# Editing a minibinder against a peptidase M23 domain-containing protein

The target, a peptidase M23 domain-containing protein: MKNTLVPWILKILFGFIWLGGYGEERNIYSQASLFSQDARCIHLGVDIAQPASTPIYAPLNGRIHSFKNNDKPFDYGPTIILEHVLGDDDVHFYTLYGHLSLISLKDLSIGQSIEAGQIVGYIGEKTENGGWNPHLHFQIISDMDNMQGDYPGVASKAEALTMLHRCPDPQLILGFPEKPIIY

The starting minibinder, 65 residues long: MSLPERIMRPYMRNLLEAYFELKKEGDPLADRVIEVARNIFRRMNPESQRAMRRYYRELREEYER

Structure prediction before any mutation:
Amino acid sequence: MKNTLVPWILKILFGFIWLGGYGEERNIYSQASLFSQDARCIHLGVDIAQPASTPIYAPLNGRIHSFKNNDKPFDYGPTIILEHVLGDDDVHFYTLYGHLSLISLKDLSIGQSIEAGQIVGYIGEKTENGGWNPHLHFQIISDMDNMQGDYPGVASKAEALTMLHRCPDPQLILGFPEKPIIY
Amino acid sequence: MSLPERIMRPYMRNLLEAYFELKKEGDPLADRVIEVARNIFRRMNPESQRAMRRYYRELREEYER
């Protein structure tokens, strides 16, 4: 058995590609832009290209806080949110895993314990993940603000400083190289 | 202490502990764990970095015993 081990979101692998960086300006609301003048949004997490069915491992011990299929076009699709308590001071924070497969939501229970290194879910195919080429959206969240199964993945420019403070850089946990390594 | 530092300190301690456990087992995953630890270490403030260096030395001494 494992008595190990190692808190991982993805087991350390060679070959990953950033699709979208933390704090990056995005124009994901092209349709909204046609009807709105406030268009640009700041990314609150990271997007990591990986094939569909790639397993996603919990980086830390935690519990299932909530989960939902956010099935509007260009939304998260199947989403799992974990609550973590870390260290002596009971530091509370959350991790969000978006664009998962539908099977990732099967048989989950709110409050269910998840150990570091346990599979949280699997990256979903385009047809089930909100309409995206397969990738993981990963986000750290300081306070869920009573939300369940969903949380903003982008902020307006006006809110960006506040929201980037509330959603710390995922690199605090991921520890990936600053530039993608392609093998 | 900011939330980022409050996360990184205990998480880094866990990574360093895992590193030496994997080394004891001869598991090559140890090399990847320490690489992640180095990348996170670069983000820590100087006080946190000093604390993690001290903890690393403590763990290494125990490992080499």
């Amino acid at each position: 058995m494992k008595n190990t081990l190692v808190p991982w979101i993805l087991k350390i692998l060679f070959g990953f590609i950033w699709l979208g960086g933390y704090g990056e300006e995005r124009n994901i609301y092209s349709q909204a832009s046609l009807f709105s003048q406030d268009a640009r949004c700041i990314h609150l997490g990271v997007d990591i290209a990986q094939p569909a069915s790639t397993p996603i491992y919990a980086p830390l011990n935690g519990r299932i806080h909530s989960f939902k299929n956010n099935d509007k076009p260009f939304d998260y699709g199947p989403t799992i949110i974990l609550e973590h308590v870390l260290g002596d001071d009971d530091v509370h924070f959350y991790t969000l895993y978006g664009h998962l497969s539908l099977i990732s939501l099967k048989d989950l229970s709110i409050g269910q314990s998840i150990e570091a290194g346990q599979i949280v879910g699997y990256i979903g195919e385009k047809t089930e993940n909100g309409g995206w080429n397969p990738h993981l959206h990963f986000q750290i969240i300081s306070d869920m603000d009573n939300m369940q199964g969903d949380y903003p993945g982008v902020a307006s420019k006006a809110e960006a400083l506040t929201m980037l403070h509330r959603c710390p850089d995922p690199q605090l946990i991921l520890g990936f190289p600053e530039k993608p390594i392609i093998y | 202490m900011s939330l980022p530092e409050r996360i990184m300190r205990p998480y880094m301690r866990n990574l360093l502990e895992a590193y030496f456990e994997l080394k004891k087992e001869g598991d090559p995953l140890a090399d990847r764990v320490i690489e992640v630890a180095r990348n996170i270490f670069r983000r820590m403030n100087p006080e946190s970095q000093r604390a993690m260096r001290r903890y690393y030395r403590e763990l290494r001494e125990e490992y080499e015993r």

The binder meets the target with two helices. The first lies against target Val6, Pro7, Leu60, Leu86, Val91, Phe93, Leu172 and Ile173, a largely nonpolar surface. The second passes target Gly175 and makes salt bridges to target Asp169 and Glu178.

All structures and binding effects described here are computed, and none has been measured. Every edit is to the binder, and each design is compared with the parent sequence, meaning the best one so far.

## Pro10 to Asn

Pro10, in the first helix, rests against target Leu86 and Gly87. With Asn here, the design is superior by the score and becomes the parent sequence. Asn10 touches only target Leu86, but Leu3, Ile7 and Tyr11 add contacts with target Phe93, Ile173 and Pro59, respectively. Proline lacks the backbone NH that helices use for hydrogen bonding, so removing it may let this helix settle closer.

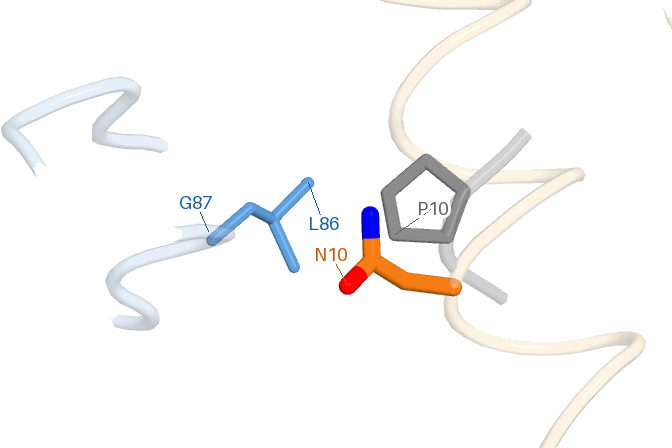
Pro10 to Asn beside target Leu86 and Gly87, with the old side chain gray, the new one orange and target residues blue. Throughout, dashed lines are the polar contacts of just the one model drawn; the description keeps to bonds found in a majority of the models.

## Arg6 to Asn, Glu25 to Leu and Ile40 to Val

Arg6 lies against target Val91, Glu25 hydrogen-bonds to target Thr4, and Ile40 contacts target Ile173 and Gly175. The design underperforms badly in silico, with no reliable placement on the target. Two side chains shorten and a third loses its polar group, and any of these could be responsible.

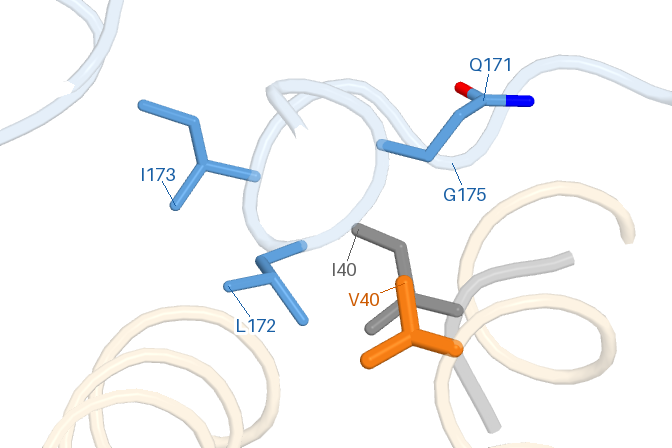
Ile40 to Val, with target Gln171, Leu172, Ile173 and Gly175.

## Tyr11 to Leu, Asp27 to Tyr and Glu35 to Leu

Tyr11 sits among target Pro7, Pro59, Leu60 and Ile173, hydrogen-bonding to the backbone of the first and last. Asp27, in a loop, and Glu35, in the second helix, have no consistent partners. This combination is far inferior by the score, and its binding mode is uncertain. Losing the tyrosine's ring and hydroxyl is a plausible cause, though that edit is not isolated.

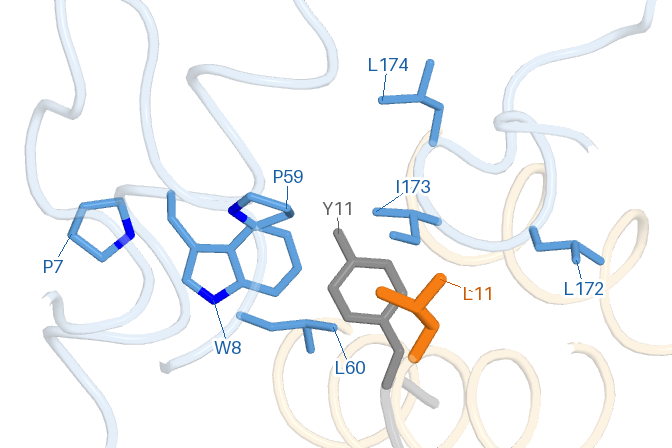
Tyr11 to Leu, with target Pro7, Pro59, Leu60 and Ile173.

## Asn14 to Val, Val33 to Met and Val36 to Ser

Asn14 grazes target Pro7 and Leu60. In the second helix, Val33 contacts target Val6 and Trp8, and Val36 also meets that tryptophan. The design outperforms the parent sequence in silico, and all three edits are carried forward.

Val14 settles on target Pro7, Met33 keeps both partners, and Ser36 touches target Gly175 while hydrogen-bonding to the Leu174 backbone. Ala18, Leu22 and Arg32 also gain contacts. Pairing nonpolar surfaces and supplying a backbone partner could both help, but the credit belongs to the set.

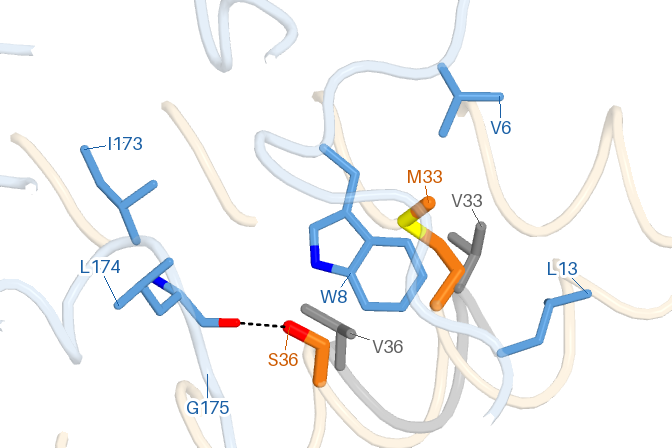
Val36 to Ser and Val33 to Met, with target Val6, Trp8, Leu174 and Gly175.

## Leu3 to Asp, Asn10 to Trp and Ser36 to Leu

Leu3 contacts target Phe93 and Ser142, Asn10 touches target Leu86, and Ser36 bonds to the target backbone at Leu174. By the score, the result is greatly inferior, and no dependable complex emerges. A charge beside an aromatic ring, added bulk and a missing hydroxyl are all possible explanations.

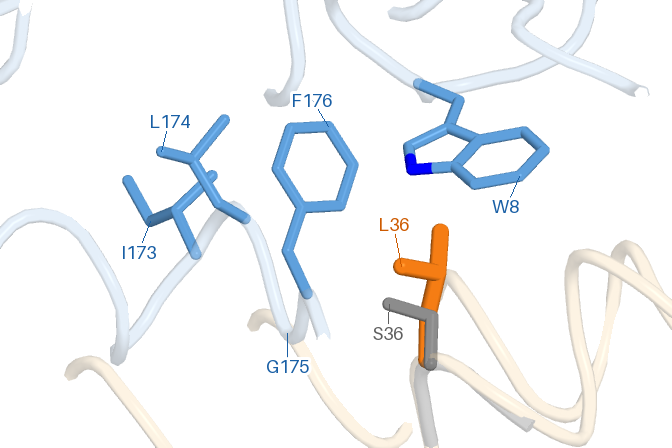
Ser36 to Leu, laid onto the parent's pose, with target Trp8, Leu174 and Gly175.

## Ile7 to Met, Leu22 to Thr and Ile40 to Asn

Ile7 lies on target Phe93 and Ile173, Leu22 on target Thr4 and Val6, and Ile40 on target Leu172, Ile173 and Gly175. The design underperforms heavily in silico and cannot be positioned with confidence. Polar Asn40 may suit its greasy surroundings poorly, but the other edits could contribute too.

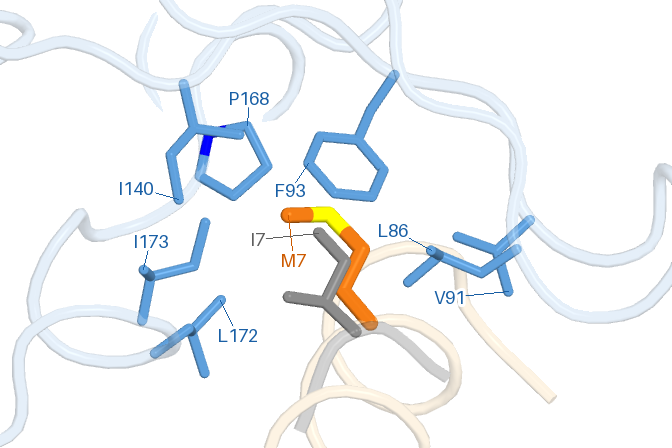
Ile7 to Met, with target Phe93, Leu172 and Ile173.

## Arg6 to His

Arg6 reaches across to target Val91, near Asp89. This single edit is far inferior by the score and leaves the binder's placement unresolved. Histidine, like the earlier asparagine, lacks arginine's reach and dependable positive charge, which probably suit this spot beside acidic residues.

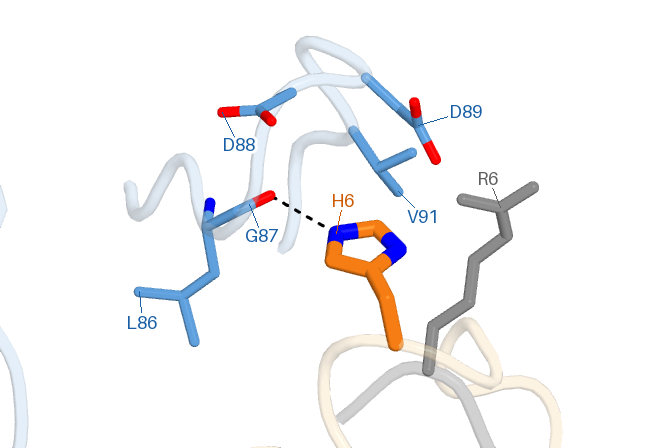
Arg6 to His, with target Asp88, Asp89 and Val91.

## Val14 to Ile

Val14 rests on target Pro7. The isoleucine design underperforms in silico, so valine stays. Ile14 touches the same proline, and the contacts alone do not explain the drop. There may be little room for another carbon.

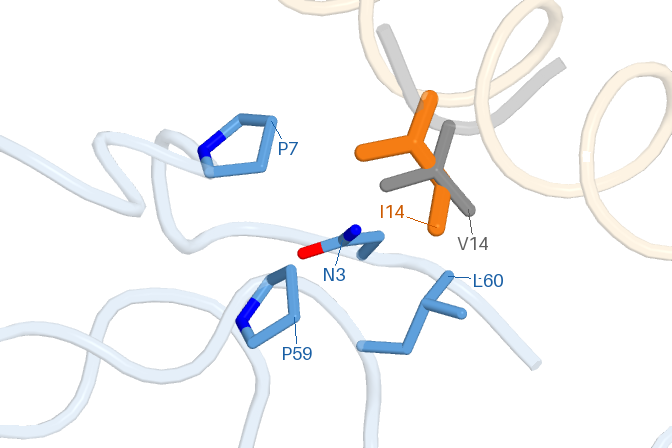
Val14 to Ile, with target Pro7 and Leu60.

## Ala18 to Ser

One helical turn along, Ala18 also meets target Pro7. The design is about level with the parent sequence by the score and is not adopted. Ser18 keeps the contact, although Arg32 loses a hydrogen bond to the target Ile12 backbone. Either small side chain seems to fit.

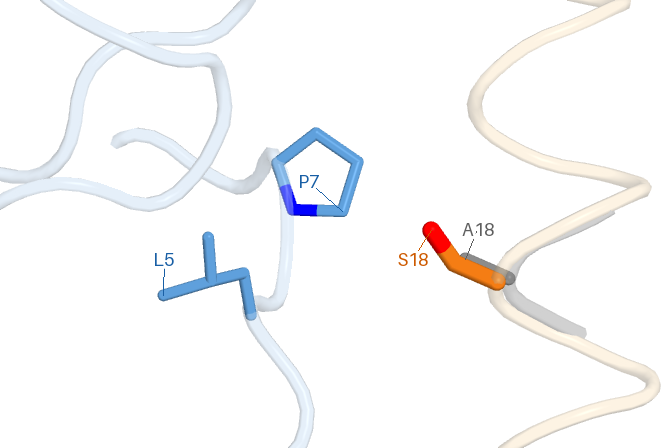
Ala18 to Ser, with target Leu5 and Pro7.

## Ser36 to Asp

Ser36 touches target Gly175 and hydrogen-bonds to the backbone of target Leu174. With Asp, the design underperforms by a wide margin in silico. Asp36 bonds to target Trp8 instead, while Leu29 loses target Val6 and Arg32 loses target Leu13. A carboxylate cannot normally donate a hydrogen bond as serine does, which may unsettle the second helix.

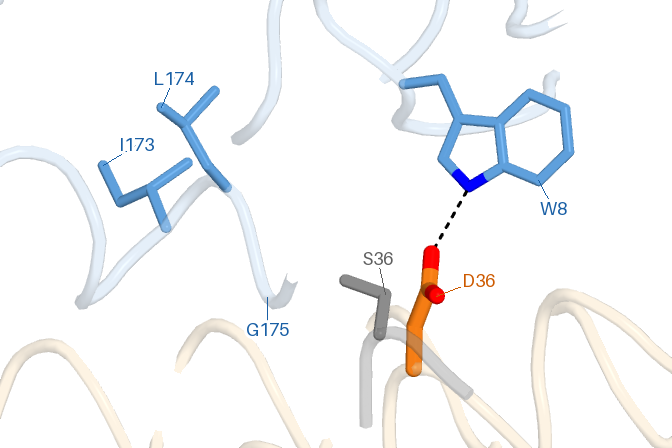
Ser36 to Asp, with target Trp8, Leu174 and Gly175.

## Met8 to Leu

Met8, in the first helix, leans on target Leu172. Conservative as the edit looks, it is far inferior by the score, and no trustworthy binding mode is found. Methionine's flexible, unbranched chain may fit where a branched one cannot.

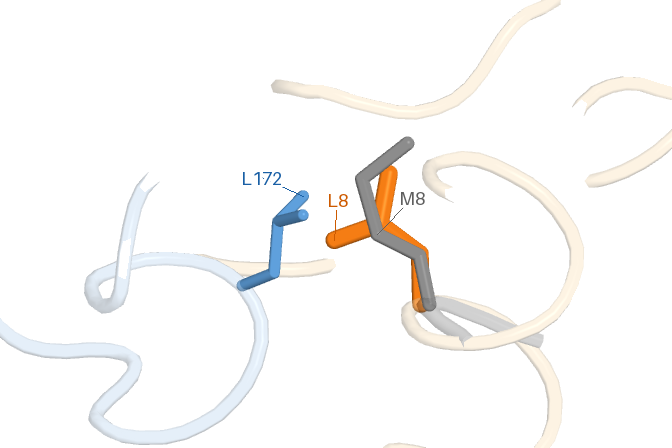
Met8 to Leu, with target Leu172.

## Leu15 to Ile, Leu29 to Val and Ser36 to Asp

Leu15 only brushes target Pro7, Leu29 spans target Val6, Trp8, Lys11 and Leu13, and Ser36 holds the target Leu174 backbone. In silico, the design underperforms severely. Ile15 remains marginal, Val29 retains only target Trp8, and Asp36 forms a salt bridge with target Lys11. The new charge pair apparently cannot offset the lost contacts, and Asp36 is already costly alone.

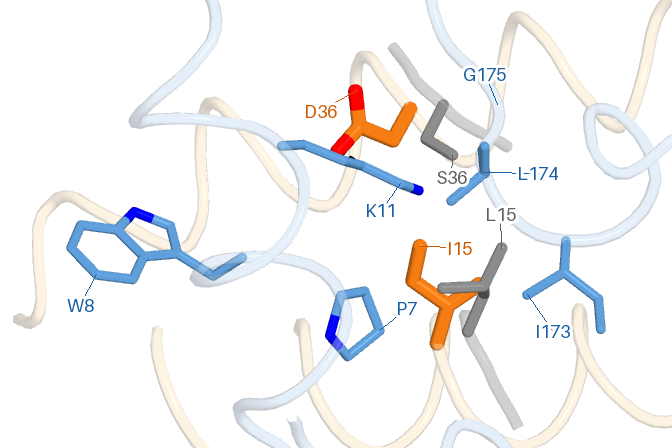
Ser36 to Asp and Leu15 to Ile, with target Pro7, Trp8, Lys11 and Leu174.

## Tyr11 to Trp

Tyr11 nestles among target Pro7, Pro59, Leu60 and Ile173 and bonds to the Pro7 backbone. Tryptophan is much inferior by the score, with no convincing placement. Taken with the earlier leucine design, this suggests that the site needs tyrosine's particular shape and hydroxyl.

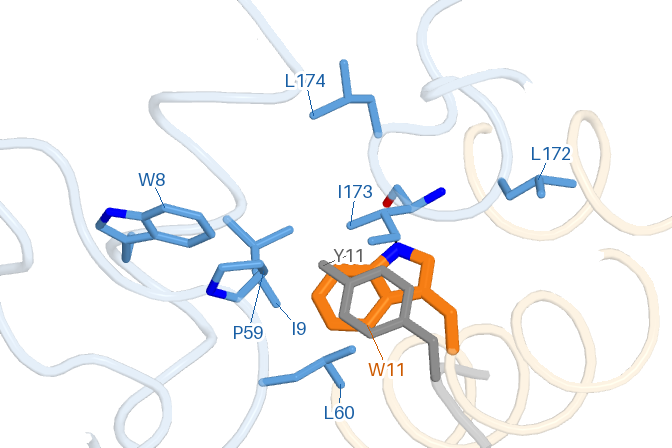
Tyr11 to Trp, with target Pro59, Leu60 and Ile173.

## Leu15 to Phe

Leu15 makes only glancing contact with target Pro7. The design underperforms sharply in silico. Phe15 reaches target Ile9 and the binder shifts, costing Val14 and Ala18 their contacts with target Pro7 and Tyr11 its hydrogen bond there. New contacts form, but the ring seems to pull the helix from a better seat.

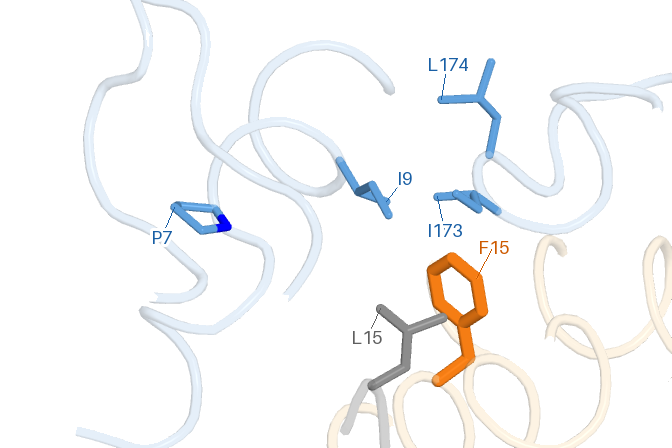
Leu15 to Phe, with target Pro7 and Ile9.

## Pro4 to Ile

Pro4, near the start of the first helix, contacts target Leu172. The score finds isoleucine far inferior. Ile4 keeps that contact and Tyr11 gains a backbone hydrogen bond, but Ile40 loses target Leu172 and Arg43 its salt bridge with target Asp169. Proline is well suited to helix starts, and here it may help position both helices.

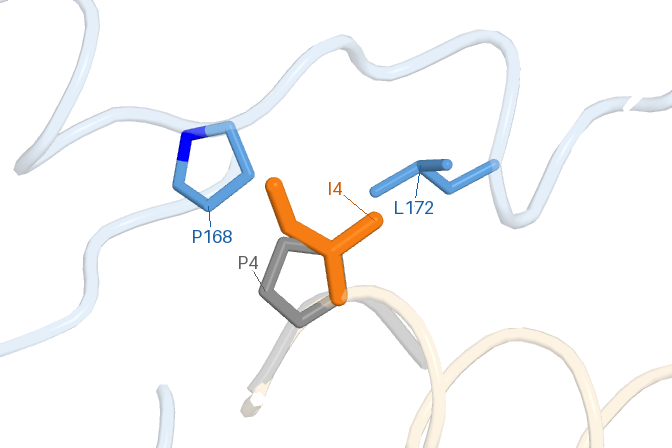
Pro4 to Ile, with target Pro168 and Leu172.

## Leu22 to Val

Leu22, late in the first helix, presses against target Thr4 and Val6. The valine design outperforms in silico and becomes the parent sequence. Val22 scarcely reaches either residue, so added contact does not explain the gain. A smaller side chain may relieve crowding.

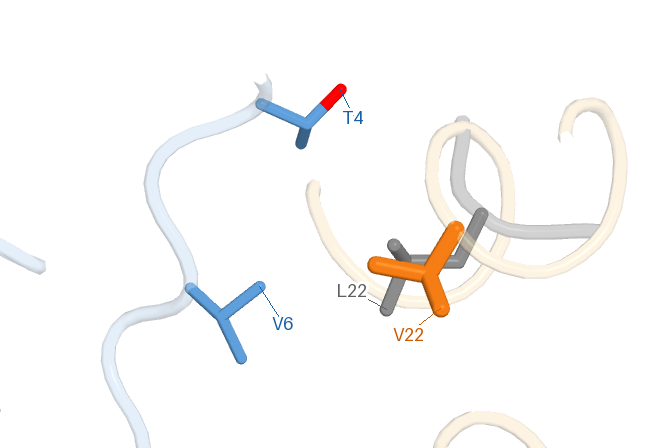
Leu22 to Val, with target Thr4 and Val6.

## Asn10 to Glu

Asn10 touches target Leu86. By the score, glutamate is roughly equivalent, so asparagine is retained. Glu10 adds target Leu60, and Arg6 gains a hydrogen bond to the target Leu86 backbone. This parity fits the idea that the earlier gain came from removing proline.

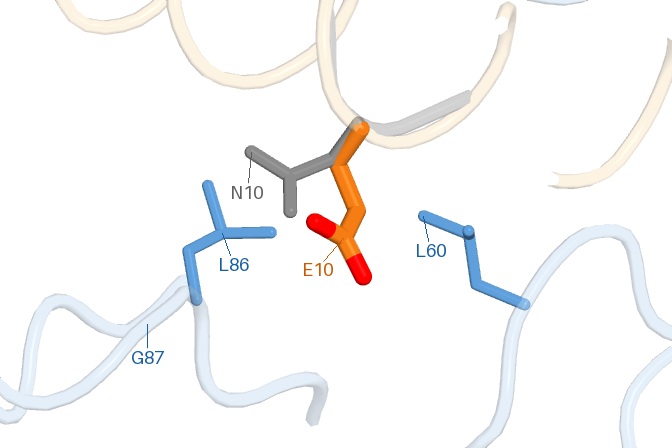
Asn10 to Glu, with target Leu60, Leu86 and Gly87.

## What this target wants from a binder

The best design overall: MSLPERIMRNYMRVLLEAYFEVKKEGDPLADRMIESARNIFRRMNPESQRAMRRYYRELREEYER

It carries Pro10 to Asn, Asn14 to Val, Leu22 to Val, Val33 to Met and Val36 to Ser. It is far superior to the start by the score, and its interface is predicted with confidence.

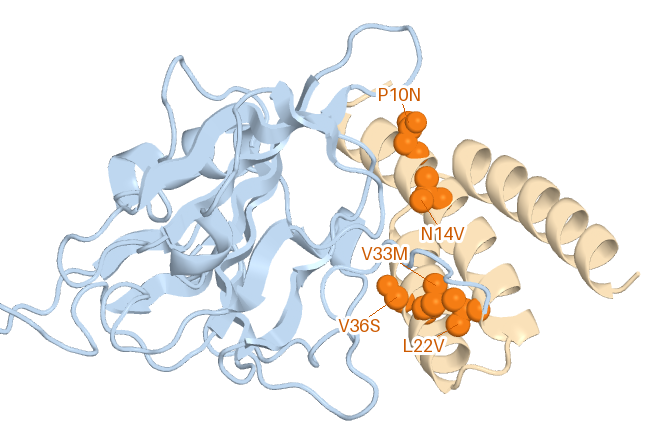
The final complex, with the target pale blue, the binder pale orange and side chains that differ from the start as orange spheres.

On the first helix, the predictions favor Tyr11 in the site around target Pro7 and Leu60, Pro4 and Met8 against target Leu172, and a long, positive Arg6, which now pairs with target Asp89. They favor compact side chains at 14, 18 and 22, and accept Asn or Glu at 10. Nonpolar Leu3 and Ile7 cover target Phe93, though neither is edited alone.

On the second helix, the predictions favor a small hydrogen-bond donor at 36, beside the target Leu174 backbone. Leu29, Met33 and Ile40 supply nonpolar packing, Arg32 and Asn39 bond to the target backbone, and Arg43 pairs with target Asp169 and Glu178, although their individual contributions remain untested.

The predictions disfavor proline at 10, extra bulk at 11, 14 or 15, and a negative charge at 36. They also caution against trusting a similar-looking side chain or a new contact, since either can accompany a poorer modelled fit.